Client: The target is a bacterial DUF7768 domain-containing protein. Its sequence is MQRVKVYVATPYAALHCSDEIRAHLAKQIAIKECEKISLANLDPISPVLWLEGKFDEATQREEALQAGLALLKECDYFYESTHPAAAHSKGMRHEREFAMANDIPQIKINADGGVDVCLWM

The starting binder is a 120-residue nanobody: ELQLVESGGGLVQAGGSLTVSCAASGRTISTYVLGWSRQAPGKERELVAGILKGDLTSYADTVKGRFTISRDNAKNTLYLQMNSLKPEDTAMYYCAARRHKSLPGTFAYWGQGTQVTVSG

Modelled complex:
């Protein structure tokens, strides 16, 4: 049976920290958010984890974004992290806009671990 | 093309239960977003339950906790279990389908409906 894929959008550049600490922090946030998706018996697809080490952050940020959007296009659902930095993330805004343009429904994980679909369908 | 036919409607006493069914043909339902809509006399049609890829579900607040949407992919059939029925649940019930990742809220395939009447 094919697993249901959930794109896990988490902040990266919007994290208020040094570049060395940012990569580590972004990775830990992505791991934690993916664990929530896995516990709901869904298949998490994190661009942070999938693309780790594949792009130079200083010179290839646009390429990294486009690679993430390509992953998102292949997912069944879109999940946005509730981390405070998410509100100001330009990358996550682009991902949200792409999901909307491609009719990829968004989910949320409730406090009890349950999954809620935010949009009619 | 996908065709949808509802059945199982009828008259039921308030507080009772009823299951309506939607038999699909022409295509398998496993990859569709499926829903139940209802329309009472003089009211707008409203979507009351949906089931999406991975069996994720959504319900209107007016039926949450009382209605359960489900599907049986082997029988190519969608169900709506309605419990604790109220007279205001009286309506024509329609099943509907759209593809996953299609324009939200725009169902492309509709059945002809089955009447549910709740007497109190």
């Amino acid at each position: 049976m094919q697993r249901v894929k959930v794109y896990v959008a988490t902040p990266y550049a919007a994290l208020h920290c040094s570049d060395e600490i940012r990569a580590h922090l972004a990775k830990q946030i992505a791991i934690k958010e993916c664990e929530k998706i896995s516990l709901a018996n869904l298949d998490p697809i994190s661009p942070v984890l999938w693309l780790e080490g594949k792009f130079d952050e200083a010179t290839q940020r646009e390429e990294a974004l486009q690679a993430g959007l390509a992953l998102l296009k292949e997912c069944d659902y879109f999940y946005e992290s509730t981390h405070p930095a998410a509100a100001h993330s330009k990358g996550m805004r682009h991902e949200r806009e792409f999901a909307m343009a491609n009719d990829i429904p968004q989910i949320k994980i409730n406090a009890d671990g349950g999954v809620d679909v935010c949009l009619w369908m | 093309e996908l065709q949808l036919v509802e059945s199982g409607g009828g008259l039921v006493q308030a507080g009772g239960s009823l299951t309506v069914s939607c038999a699909a043909s022409g295509r398998t339902i496993s990859t569709y977003v499926l829903g139940w809509s209802r329309q009472a006399p003089g009211k707008e049609r409203e979507l009351v339950a949906g089931i999406l890829k991975g069996d994720l579900t959504s319900y209107a607040d007016t039926v949450k906790g009382r209605f359960t949407i489900s599907r049986d992919n082997a029988k190519n059939t969608l169900y709506l279990q309605m419990n604790s029925l109220k007279p205001e649940d009286t309506a024509m019930y329609y099943c509907a389908a759209r593809r996953h990742k299609s324009l939200p809220g725009t169902f492309a395939y509709w059945g002809q409906g089955t009447q549910v009447t709740v007497s109190g």

Where does it sit on the target?

Consultant: Numbering each chain sequentially, the binder's CDR2 loop lies against target strand residues Y77, V115 and V117 and reaches loop residue D76. Its CDR3 meets the target around K73, C75, D103 and P105, and framework residue L47 rests on target W120 and M121. All structures and binding effects here are computed predictions, not experimental measurements.

Client: Quick sanity check on L34D with I51A: gain, loss, or wash?

Consultant: A predicted loss against the start, which stays the best design so far. Neither binder position, in CDR1 and CDR2 respectively, holds a steady target contact before or after. Yet binder L52 and H100 both stop packing against target Y77. Positions 34 and 51 usually face a nanobody's core, so a buried charge or a cavity may unsettle the loops.

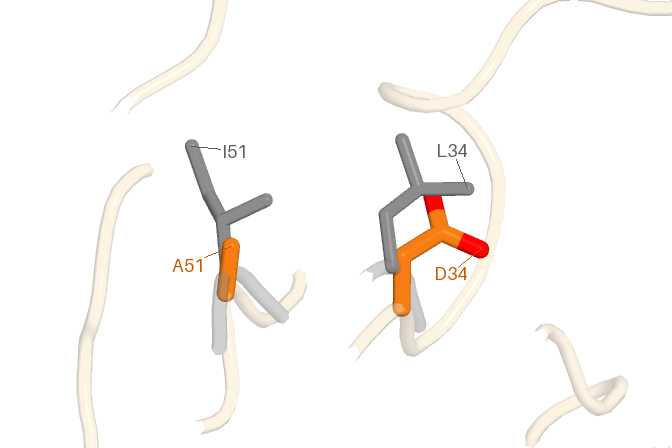
Binder changes L34D and I51A, with old side chains gray and new ones orange; target residues, otherwise blue, are too distant to appear. Each close-up shows one of several predicted models, with close polar atoms joined by dashes; a bond that most other predictions lack is treated as absent in the text.

Client: What does L103G with A108T do to the binder's affinity?

Consultant: Raises it, in the prediction, making this the best design so far. In CDR3, L103 had a backbone hydrogen bond to target D103, which glycine only grazes; position 108 has no steady contact either way. Binder H100 lets go of target D76, Y77 and P105, but binder R98 gains a salt bridge to target D103, and the K101 and S102 backbones hydrogen-bond to that same aspartate. Glycine's flexibility may let the loop resettle, though neither change is tested alone.

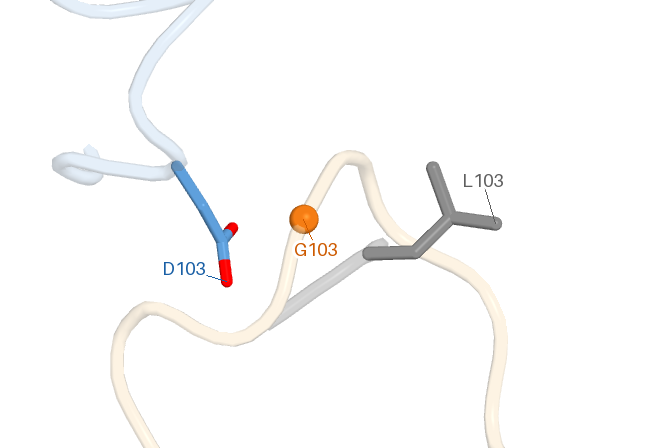
Binder change L103G beside target D103.

Client: Are K53Y, T57E and T106F together expected to be affinity-enhancing or affinity-reducing?

Consultant: Expected to be strongly reducing. Binder K53 had a salt bridge with target D76, T57 paired backbone to backbone with target V117, and T106 had no steady contact. This candidate cannot be placed reliably, so its new contacts are unknown. Removing the positive charge beside D76 is one plausible cause.

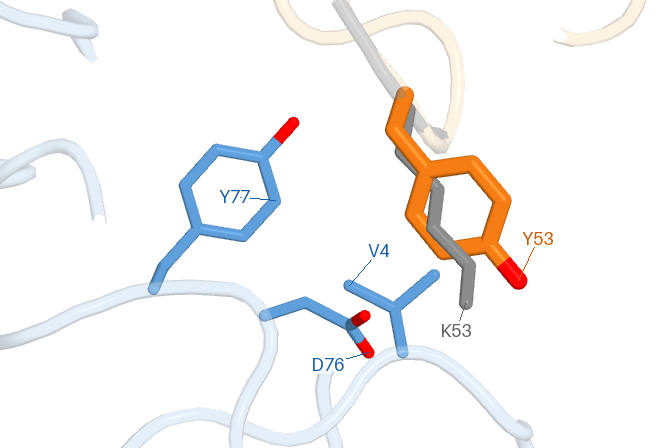
Binder change K53Y with target V4, D76 and Y77.

Client: Is combining G54Y, L56M and S102K harmful or helpful?

Consultant: Very harmful, apparently, with no dependable binding position predicted. Binder G54 only brushed target V4, L56 nestled against target Y77, V115 and V117, and the S102 backbone bonded to target D103. Tyrosine may crowd the CDR2 turn, or methionine may fit the hydrophobic patch less well, but the effects cannot be separated.

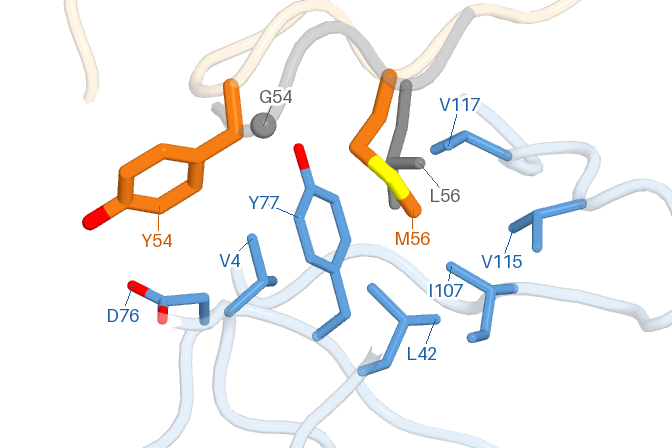
Binder changes L56M and G54Y near target V4, Y77, V115 and V117.

Client: G103L, P104D and T106E: gain, loss, or wash?

Consultant: A modelled loss. Binder G103 and P104 lightly touched target D103, with P104 also brushing target M100. None of the new CDR3 residues makes steady contact, and binder K101 loses its backbone bond to D103. Added acids may be repelled by that aspartate, or replacing glycine and proline may reshape the loop.

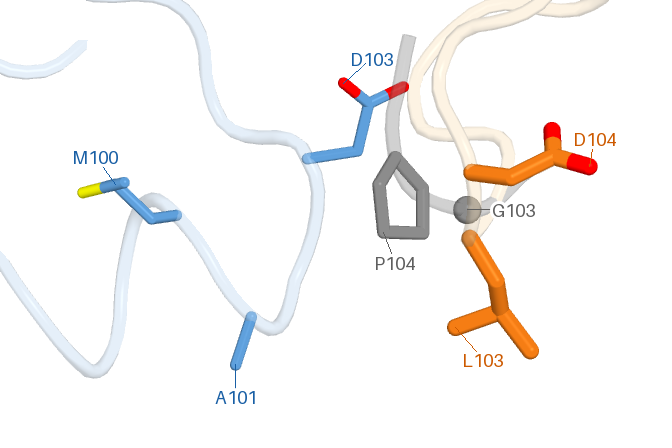
Binder changes G103L and P104D with target M100, A101 and D103.

Client: What do K53H and S102Y do to affinity?

Consultant: They lower predicted affinity sharply. The old residues engaged target D76, Y77 and D103; the new ones yield no trustworthy arrangement to inspect. Histidine is shorter than lysine and mostly neutral, so it probably cannot keep the D76 salt bridge, though a bulky tyrosine in CDR3 could also be responsible.

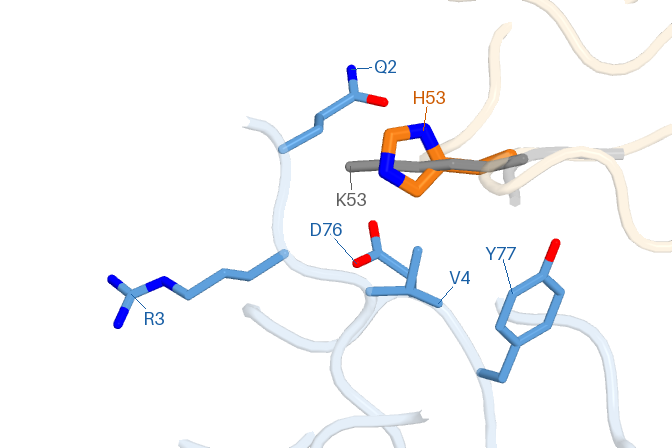
Binder change K53H near target V4, D76 and Y77.

Client: Is K101N expected to enhance or reduce affinity?

Consultant: Expected to reduce it. Binder K101 hydrogen-bonded to the backbone of target K73 and C75, lay against I104, and bonded through its own backbone to D103. Asparagine merely skims D103, and neighboring binder S102 loses its bond there too. This lone change suggests that the position needs a long, positive side chain to reach backbone carbonyls at the end of the target helix.

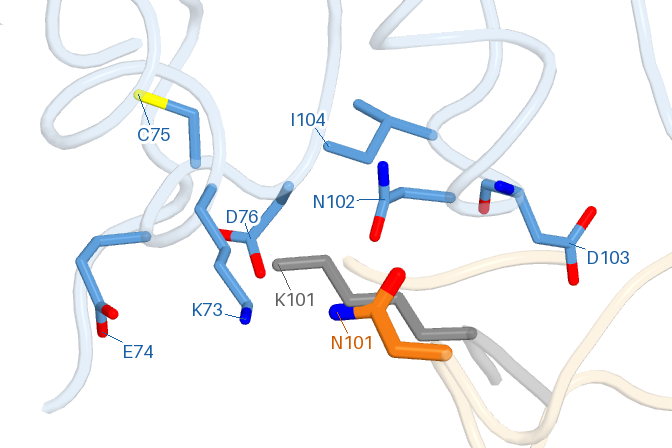
Binder change K101N with target K73, C75, D103 and I104.

Client: Are L52Y, K53P and L56I harmful or helpful?

Consultant: Very harmful, by the prediction. Binder L52 covered target Y77, P105, V117 and L119, with L56 on the same hydrophobic surface and K53 paired with target D76. No convincing complex emerges afterward. Proline lacks both lysine's charge and its backbone NH, and the leucine replacements alter shape, so any of them could matter.

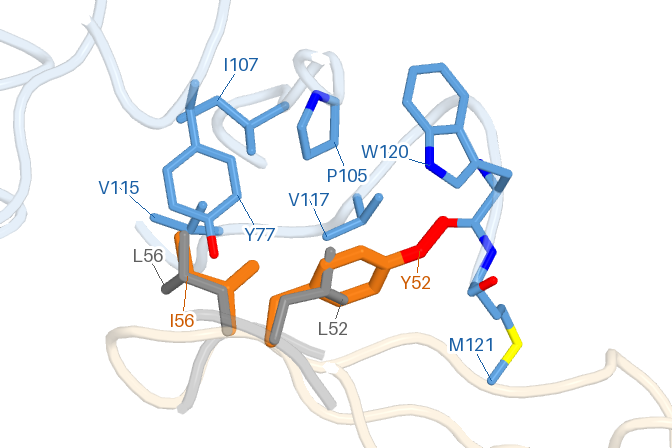
Binder changes L56I and L52Y near target Y77, P105, V115 and V117.

Client: Quick check on T31D, V33I and K101R: gain, loss, or wash?

Consultant: A predicted gain, and all three join the best design so far. In CDR1, position 31 still has no steady contact, while I33 now just reaches target L119. Binder R101 keeps lysine's contacts with target K73, C75, D103 and I104, as suits another long, positive side chain. The contacts change too little to explain the gain or assign credit.

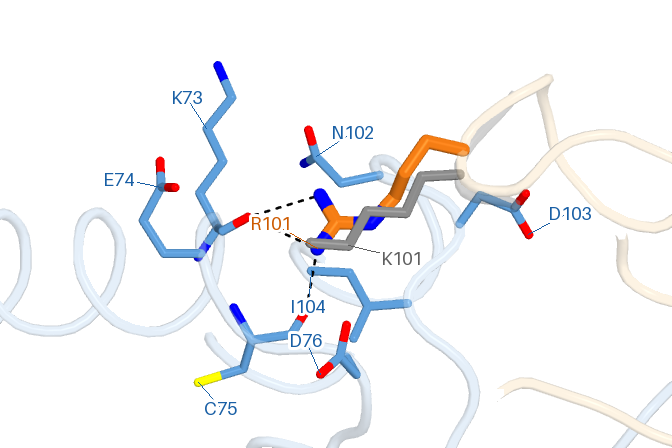
Binder change K101R with target K73, C75, D103 and I104.

Client: What does H100Y do to affinity for the target?

Consultant: Raises it, as modelled, so Y100 is carried forward. Histidine and tyrosine at this CDR3 position both only graze target D103, and binder L47 and F107 lose their packing against target M121. The contacts don't explain the improvement; tyrosine might support the loop's own shape.

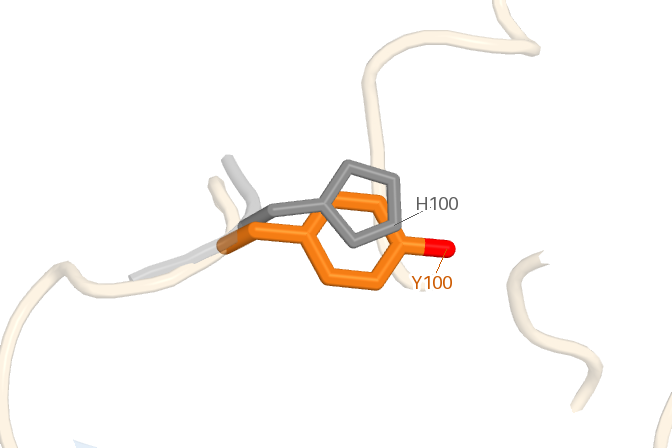
Binder change H100Y, with no target residue near enough to draw.

Client: Should Y59G, R101P and G103R enhance or reduce affinity?

Consultant: They are expected to reduce it greatly. Proline loses all of binder R101's contacts, and binder S102 no longer bonds to target D103. Binder position 59 gives up a faint touch on target W120, while R103, like the glycine, only brushes D103 despite its opposite charge. Losing the arginine at 101 is a likely contributor, though it isn't isolated here.

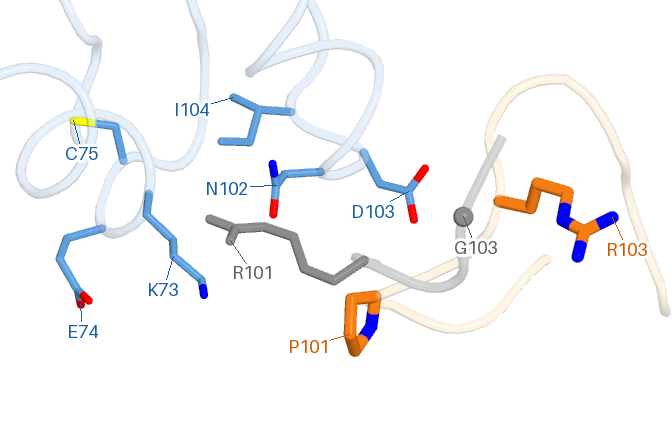
Binder changes R101P and G103R near target K73, C75, D103 and I104.

Client: Is the candidate with L52F, L56D and R98K harmed or helped?

Consultant: Badly harmed, apparently: the prediction settles on no reliable placement. The binder's leucines covered the hydrophobic patch around target Y77 and V117, with L56 also reaching L42, and R98 formed a salt bridge with target D103. Burying aspartate on that patch should be costly, although the larger phenylalanine or shorter lysine may contribute.

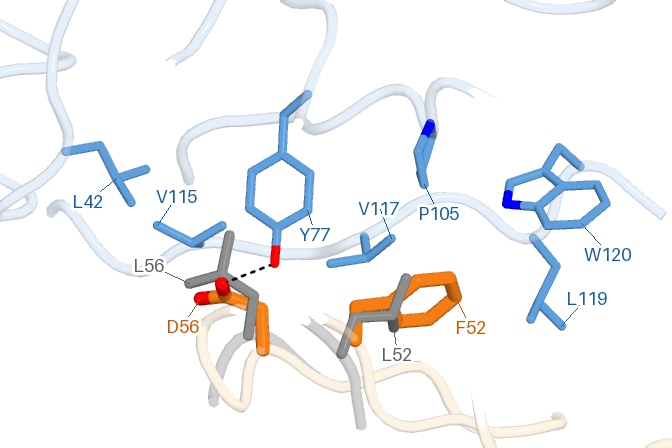
Binder changes L52F and L56D near target L42, Y77, P105 and V117.

Client: G54D with T57Y: gain, loss, or wash?

Consultant: A large predicted loss. Binder D54 packs against target V4, which glycine hardly reached, and hydrogen-bonds to Y77, while Y57 keeps the backbone bond to target V117. But binder K53 loses its packing and salt bridge with target D76, and L52 leaves target P105. The new acid may disturb that neighboring charge pair, costing more than the added contacts return.

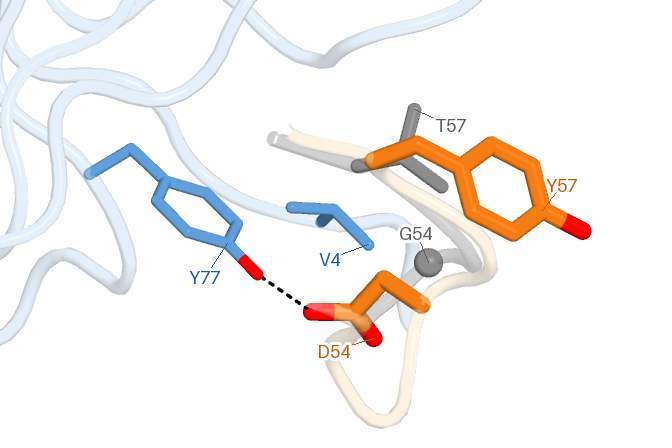
Binder changes T57Y and G54D with target V4 and Y77.

Client: What does T57F alone do to affinity?

Consultant: Lowers it, according to the prediction. The backbone bond to target V117 survives and binder F107 regains contact with target M121, so the contacts offer no clear cause. Threonine favors an extended backbone and may suit this strand pairing better than an aromatic residue does.

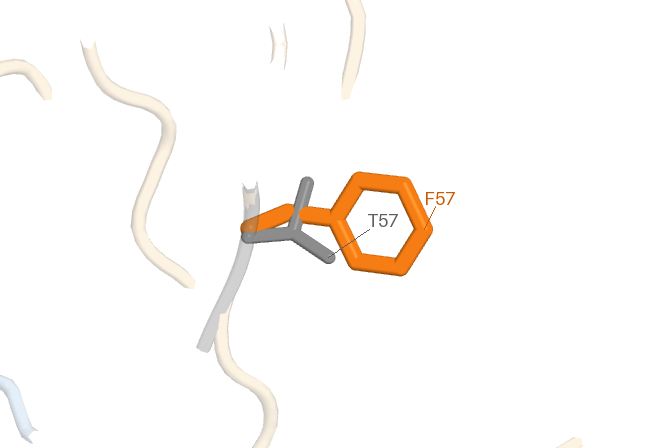
Binder change T57F, with no target residue close enough to show.

Client: Is R101L expected to be affinity-enhancing or affinity-reducing?

Consultant: Expected to be strongly reducing. Leucine rests against target D103 but loses arginine's hydrogen bonds to K73, C75 and D103 and its packing against I104. Binder R98 also loses its salt bridge. As with asparagine and proline, the likely problem is that the side chain cannot deliver a charged hydrogen-bond donor to the target backbone.

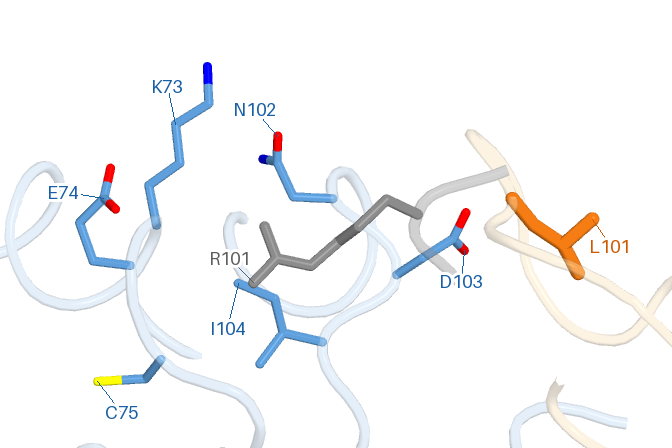
Binder change R101L with target K73, C75, D103 and I104.

Client: Which design comes out best overall?

Consultant: The one carrying T31D, V33I, H100Y, K101R, L103G and A108T. It is predicted to bind far better than the start, with a confidently modelled interface. Its sequence is ELQLVESGGGLVQAGGSLTVSCAASGRTISDYILGWSRQAPGKERELVAGILKGDLTSYADTVKGRFTISRDNAKNTLYLQMNSLKPEDTAMYYCAARRYRSGPGTFTYWGQGTQVTVSG

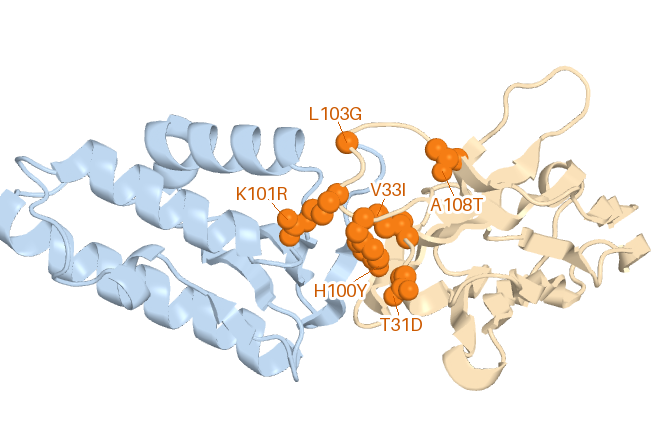
The whole final complex, with the target pale blue, the binder pale orange and side chains that differ from the start as orange spheres.

Client: So what does this target want from a binder?

Consultant: In CDR2, the predictions favor leucines at 52 and 56 on the hydrophobic surface around target Y77 and V117, lysine at 53 opposite target D76, and threonine at 57, which joins S58 in bonding to the target's V117 backbone. In CDR3, they favor arginine or lysine at 101 to reach the backbone of target K73 and C75, with R98 and the backbones of 101 and 102 holding target D103. Tyrosine at binder 100 helps, and glycine at 103 may.

They disfavor short or nonpolar residues at binder 101 and aromatics at 57. On the weaker evidence of grouped changes, they also disfavor removing the charge at 53, adding acids at 54 or 56, and disturbing the probable core residues at 34 and 51.